# Side-chain substitutions in a minibinder against eIF1

A helical arginine stands out at this site on eukaryotic translation initiation factor eIF1, meeting the starting minibinder through charge, hydrogen bonding and packing at once. All structures and binding outcomes described here come from computation, not measurement.

Target sequence: KYLNLQTFHPFADASKGNDTGSQGNVIHIRIQQRNGRKTLTTVQGISDDYDKKRIVRVCKKEFACNGTVVDHSEYGEVLQLQGDQRNNIAGFLVNVGLAKKEQVKIHGF

Starting binder, 67 residues: QNYYANLSFPQKVIMAMYRRILSPGARIPEEEVKEIKAYLKKNAKGIEGQVKRFVEVIDEFMEEQAQ

The two are predicted to dock like this:
Amino acid sequence: KYLNLQTFHPFADASKGNDTGSQGNVIHIRIQQRNGRKTLTTVQGISDDYDKKRIVRVCKKEFACNGTVVDHSEYGEVLQLQGDQRNNIAGFLVNVGLAKKEQVKIHGF
Amino acid sequence: QNYYANLSFPQKVIMAMYRRILSPGARIPEEEVKEIKAYLKKNAKGIEGQVKRFVEVIDEFMEEQAQ
């Protein structure tokens, strides 16, 4: 019975609007080519508050791509997604509230 | 660009749930998931694929949570 009072938090959260994004760091979304000319999308700067391995798992399903988290000596944990996912991941991060749109910088070739 | 303001309310519910499961230490009562799924299936017109993918994601999350 009391469980029903608690189970509506996502509806309340959905009603609150778009003030839920991260503050601070710029999130850099880049494209690069590997040997054999296959493309990769990299995402740098996502807050340490979030589980980046789980982010990749959700993105793999939503974008139908492969992906992984790599540990970079200078930049920390960086997401790698197969293909050109720049627009998809930018939209996902903002829509989910992991970043504000002004935090996201999309780089081209 | 898909910004939050352009989403339907069912889509905003999906995004709120994604935000919740991506947070460290997240747990969701099984009954809450059941009610969210029922709501989304009833309100899936025009977003059937998105609801299907969300259900797959949340089922995976709930399996992990139960371990």
């Amino acid at each position: 019975k009391y469980l029903n009072l608690q189970t509506f938090h996502p509806f309340a959260d959905a009603s609150k609007g778009n003030d839920t994004g991260s503050q601070g760091n710029v999130i850099h979304i880049r494209i690069q080519q590997r040997n054999g000319r296959k493309t990769l999308t990299t995402v740098q700067g996502i807050s340490d508050d979030y589980d980046k391995k789980r982010i990749v798992r959700v993105c793999k399903k939503e974008f139908a791509c492969n992906g992984t988290v790599v540990d970079h000596s200078e930049y920390g944990e960086v997401l790698q997604l197969q293909g050109d996912q720049r627009n998809n991941i930018a939209g996902f991060l903002v829509n989910v509230g992991l970043a504000k749109k002004e935090q996201v910088k999309i780089h081209g070739f | 660009q898909n910004y939050y303001a352009n989403l339907s309310f069912p889509q905003k519910v999906i995004m709120a749930m994604y935000r919740r499961i991506l947070s460290p230490g997240a747990r969701i009562p099984e009954e809450e998931v059941k009610e969210i799924k029922a709501y989304l299936k009833k309100n899936a017109k025009g977003i059937e694929g998105q609801v299907k993918r969300f259900v797959e994601v949340i089922d995976e999350f709930m399996e992990e949570q139960a371990q």

Substitutions are always in the binder. Each design is built from and compared with the incumbent, the best design so far, which is replaced only where stated.

## Design 1

R to Y at position 53 is predicted to be deleterious. The arginine, on binder helix 3, forms a salt bridge with target E62. Tyrosine lies against target K61 instead, and this packing appears a poor exchange for the charge pair.

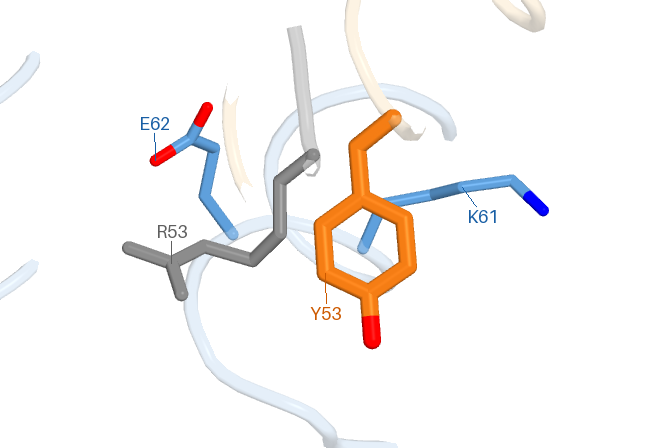
R to Y at position 53 near target K61 and E62, with the old side chain gray, the new one orange and target residues blue. Only one of the repeated predictions is pictured each time, with dashes for its possible hydrogen bonds; only those that persist from model to model count as bonds in the text.

## Design 2

R to K at position 53 is predicted to be neutral. Lysine trades the salt bridge for packing against target E62 and a hydrogen bond to its backbone. A positive side chain that still engages this glutamate may be sufficient.

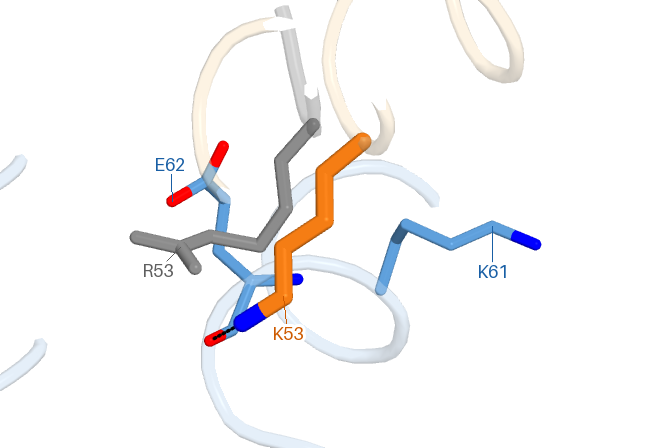
R to K at position 53, with target K61 and E62.

## Design 3

Together, A to L at position 16 and R to H at position 19 are predicted to be neutral. On binder helix 1, leucine meets target F8 and P10 where alanine meets D13. Histidine gives up arginine's hydrogen bond to target T20 but touches Y50 and bonds to the V96 backbone. The binder shifts, and gains may offset losses.

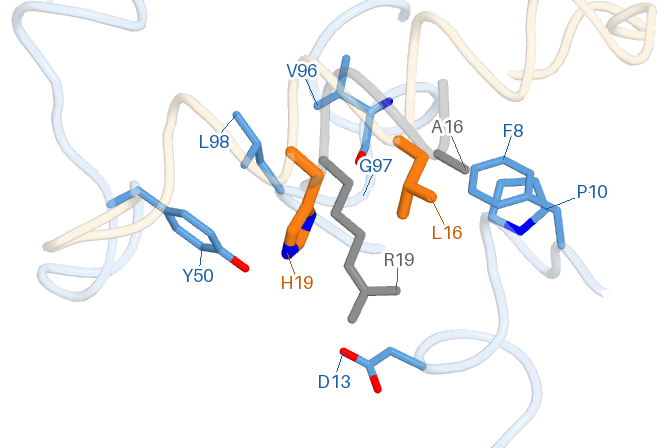
A to L at position 16 and R to H at position 19, with target F8, P10, Y50 and V96.

## Design 4

Pairing E to I at position 32 with E to K at position 64 is predicted to be deleterious. Position 32, on binder helix 2, loses target P10. Position 64 loses its salt bridges to target R54 and R57 and now holds a positive charge near R57. Repulsion is a plausible cause, though neither substitution is tested alone.

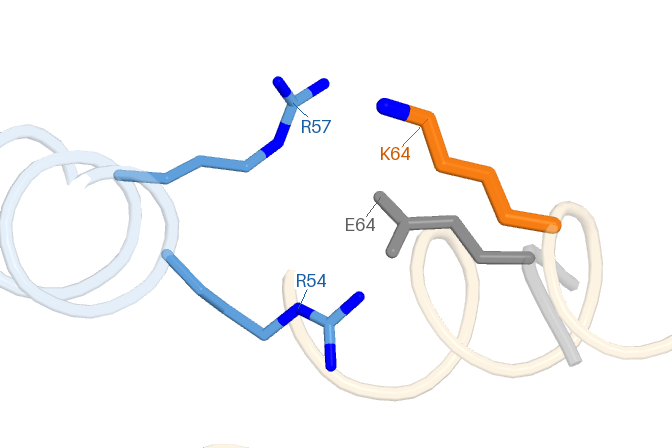
E to K at position 64, with target R54 and R57.

## Design 5

R to Q at position 53 is predicted to be deleterious. Like tyrosine, glutamine rests against target K61 and leaves E62. Of the replacements tried, only lysine holds level, suggesting that polarity without positive charge is insufficient.

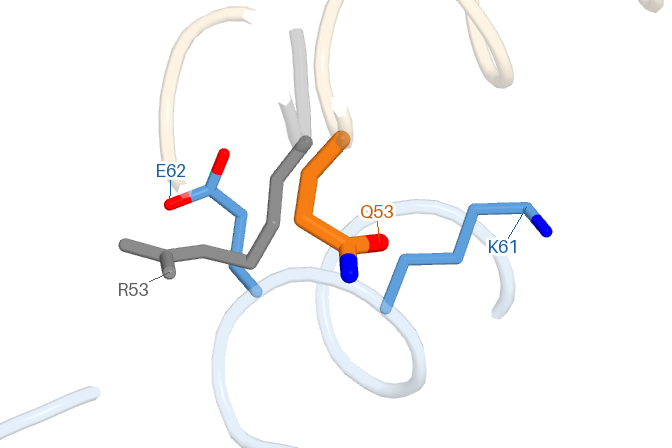
R to Q at position 53, with target K61 and E62.

## Design 6

The combination of R to Q at position 19 and I to M at position 36 is predicted to be deleterious. Glutamine stays against target V96 but lacks the hydrogen bond to T20. Methionine does not maintain isoleucine's nonpolar contacts with target P10 and F11. Either loss could contribute.

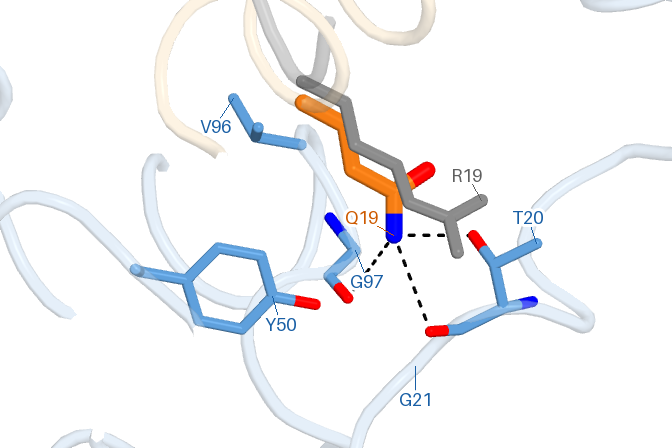
R to Q at position 19, with target T20 and V96.

## Design 7

M to I at position 15 is predicted to be strongly deleterious. Both side chains touch target N95 and V96, so their own contacts do not explain the drop. Branching near the backbone may disturb how helix 1 sits, consistent with binder Y3 losing its backbone hydrogen bond and L7 its packing to target N95.

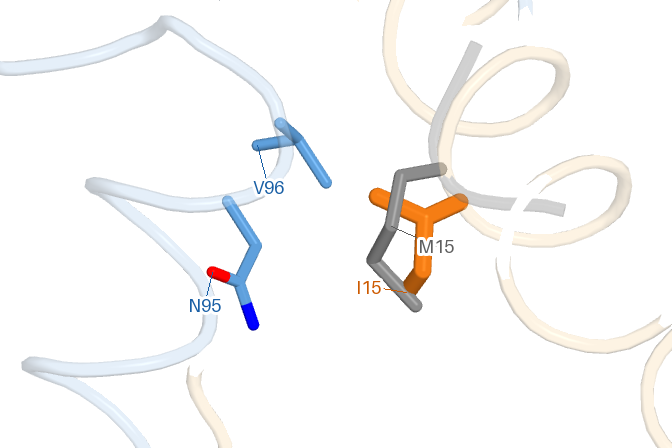
M to I at position 15, with target N95 and V96.

## Design 8

R to W at position 19, made with F to Q at position 61, is predicted to be strongly deleterious. Tryptophan contacts target K16, Y50 and V96 but makes no hydrogen bond to T20. Glutamine only grazes target R54, against which phenylalanine packs. Added bulk at 19, the missing ring at 61, or both may be responsible.

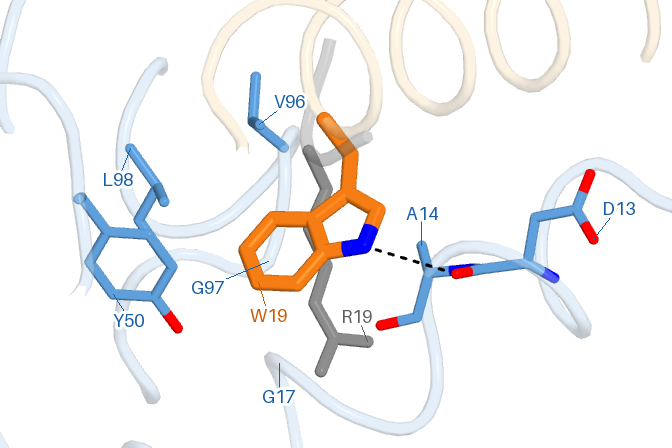
R to W at position 19, with target Y50 and V96.

## Design 9

A neutral outcome is predicted for F to Y at position 54. Neither ring on binder helix 3 makes lasting contact with the target, which probably explains why the added hydroxyl matters little.

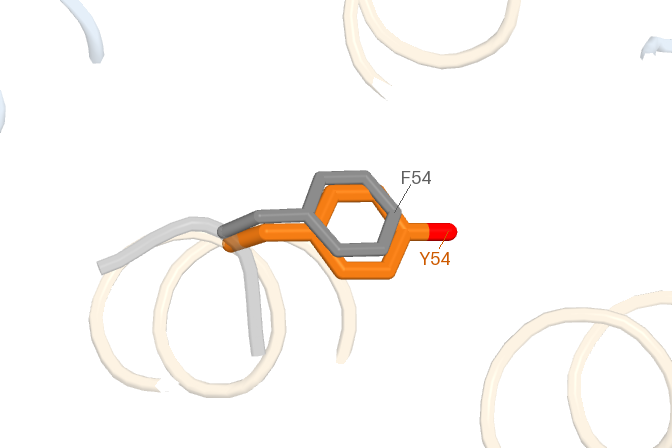
F to Y at position 54, with no target residue close enough to draw.

## Design 10

S to Q at position 23 is predicted to be beneficial. In the loop after binder helix 1, serine hardly reaches target Y50, whereas the longer glutamine packs against it. Covering more of this aromatic residue is the likely gain. The substitution is carried forward in a new incumbent.

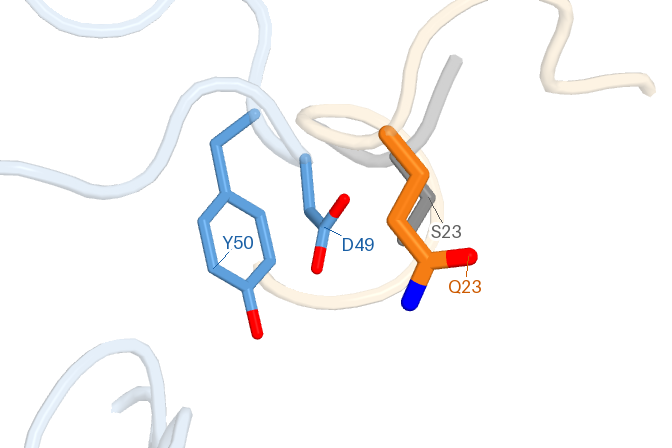
S to Q at position 23, with target D49 and Y50.

## Design 11

A to P at position 16 is predicted to be strongly deleterious. Contact with target D13 disappears, the binder shifts, and its Y4 loses a hydrogen bond to the target A14 backbone. Proline has no amide hydrogen to donate and probably distorts the middle of helix 1.

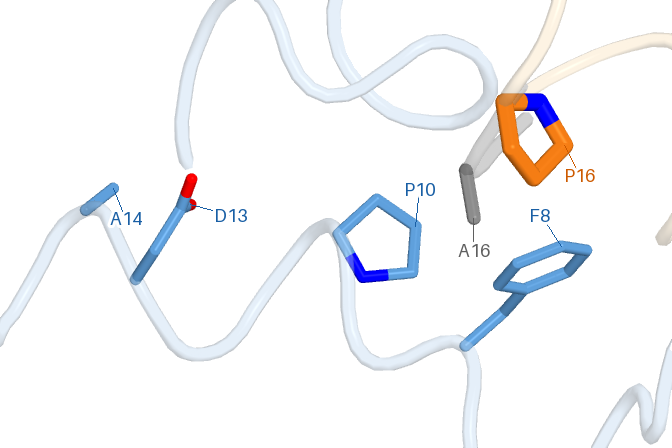
A to P at position 16, with target D13 and A14.

## Design 12

M to I at position 17 is predicted to be neutral. Both nonpolar residues lie against target P10, which seems to accept either shape. Binder I36 loses contact with target F11 at no evident cost.

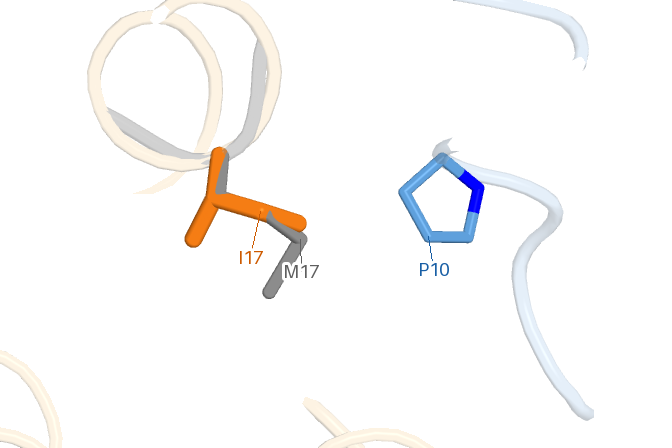
M to I at position 17, with target P10.

## Design 13

A to L at position 16 and I to V at position 36 are jointly predicted to be deleterious. Leucine touches target A14 in place of D13, while the shorter valine loses target P10 and F11. Position 36 also changes in design 6, which makes it a suspect, but it is never varied alone.

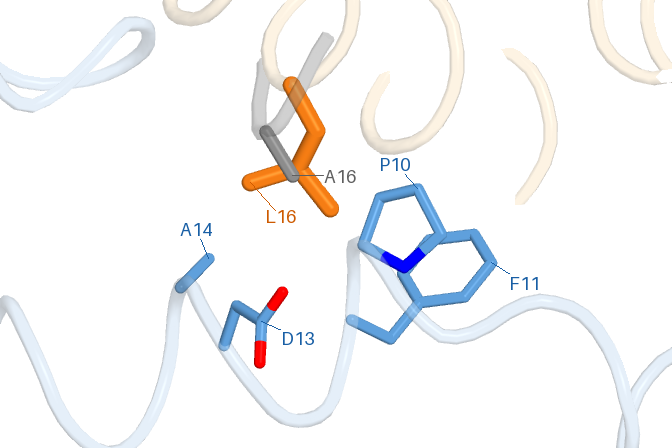
A to L at position 16, with target D13 and A14.

## Design 14

E to D at position 32 with R to Q at position 53 is predicted to be deleterious. Aspartate contacts target F8 rather than P10, and glutamine again forfeits the salt bridge to target E62. Design 5 suggests that the glutamine alone could account for the result.

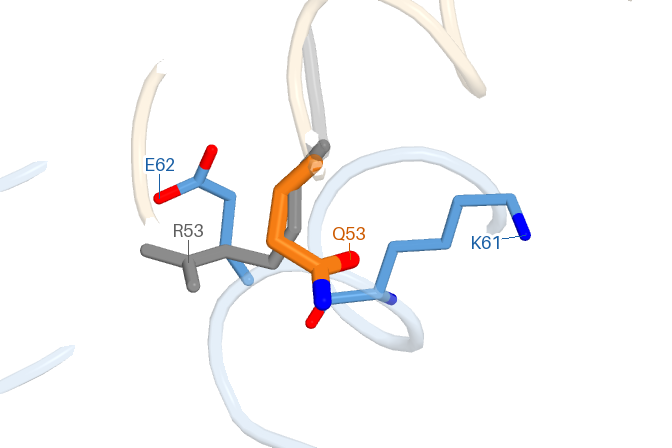
R to Q at position 53, with target K61 and E62.

## Design 15

For M to S at position 15, the predicted effect is deleterious. Serine only brushes target N95 and V96, and binder N2 and Y4 lose their backbone hydrogen bonds to N95. Taken with design 7, this suggests a preference for a long, unbranched nonpolar side chain.

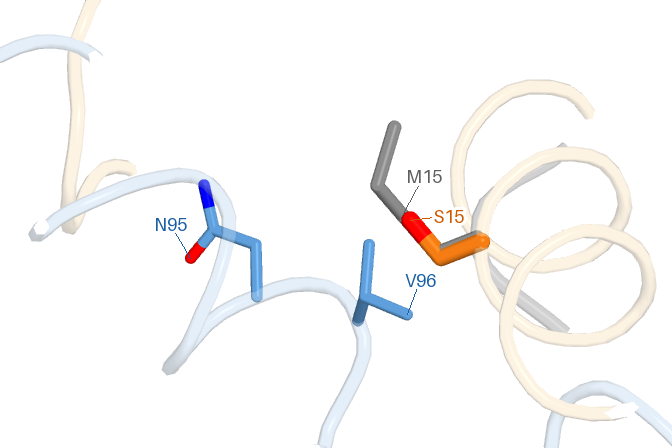
M to S at position 15, with target N95 and V96.

## Design 16

Together, F to P at position 9 and P to K at position 24 are predicted to be beneficial. Proline surrenders most of phenylalanine's contact with target F11, A14 and S15, but sits at the start of helix 1, where proline is generally tolerated.

Lysine extends the binder loop's packing from target D49 and Y50 to D48 and D51, and hydrogen bonds to the D48 backbone. Its own backbone also bonds to that of target D49. A positive charge and a free amide hydrogen plausibly suit this acidic loop, although the binder shifts and neither substitution is isolated. Both are carried forward in the new incumbent.

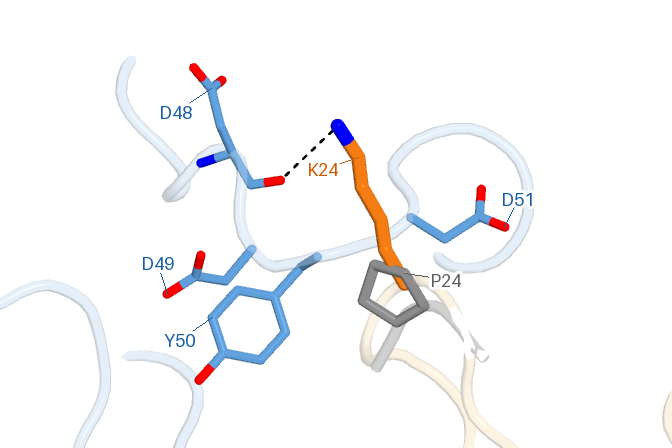
P to K at position 24, with target D48, D49, Y50 and D51.

## Design 17

P to F at position 9 combined with L to A at position 22 is predicted to be neutral. Phenylalanine regains target F11, A14 and S15. Alanine keeps the backbone hydrogen bond to target D51 but loses leucine's packing against R54, I55, F92 and L98. The effects may cancel, or both may be small.

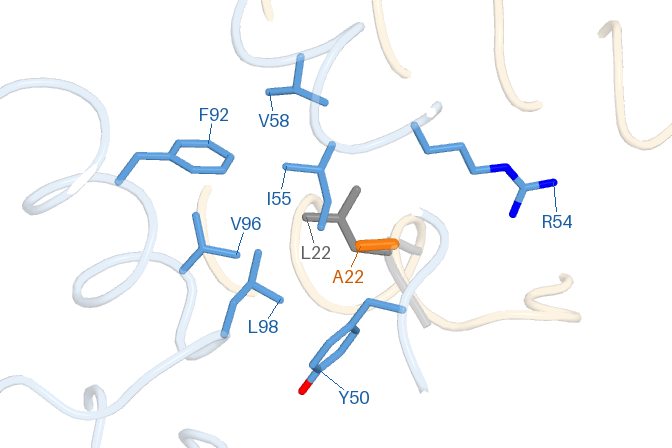
L to A at position 22, with target R54, I55, F92 and L98.

## Design 18

Q to T at position 1 is predicted to be neutral. Glutamine's marginal contact with target I106 gives way to a hydrogen bond with N87, and the binder shifts. A bond at a presumably mobile chain end may add little.

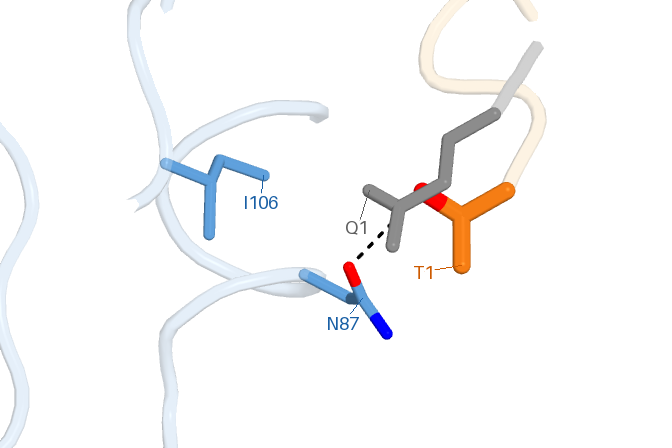
Q to T at position 1, with target N87 and I106.

## The final design and the target's preferences

Design 16 is the best overall, carrying F to P at position 9, S to Q at position 23 and P to K at position 24. It is predicted to improve on the starting binder, and its interface is modelled with confidence.

Final sequence: QNYYANLSPPQKVIMAMYRRILQKGARIPEEEVKEIKAYLKKNAKGIEGQVKRFVEVIDEFMEEQAQ

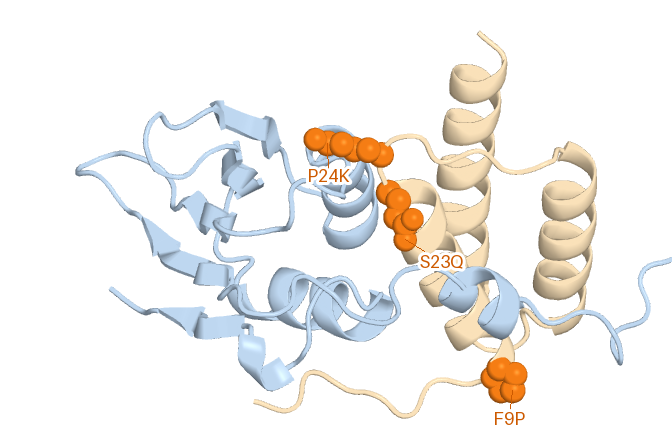
The final complex, with the target pale blue, the binder pale orange and side chains that differ from the start as orange spheres.

The predictions favor a binder loop that lies closely along target D48 to D51, with glutamine at position 23 reaching Y50. Lysine at 24 is also favored, at least when introduced with proline at 9. On helix 1, they favor methionine at 15 against target N95 and V96. Binder Y18 and L22 cover the nonpolar surface around target F92, although Y18 is never varied and the need for leucine is unresolved.

On helix 3, the predictions favor complementary charges: arginine or lysine at 53 for target E62 and, less certainly, glutamate at 64 for target R54 and R57, with phenylalanine at 61 alongside R54.

They disfavor tyrosine or glutamine at 53, isoleucine or serine at 15, and a mid-helix proline at 16. Paired substitutions also argue, more tentatively, against lysine at 64, glutamine at 61, tryptophan or glutamine at 19, and replacing the isoleucine at 36.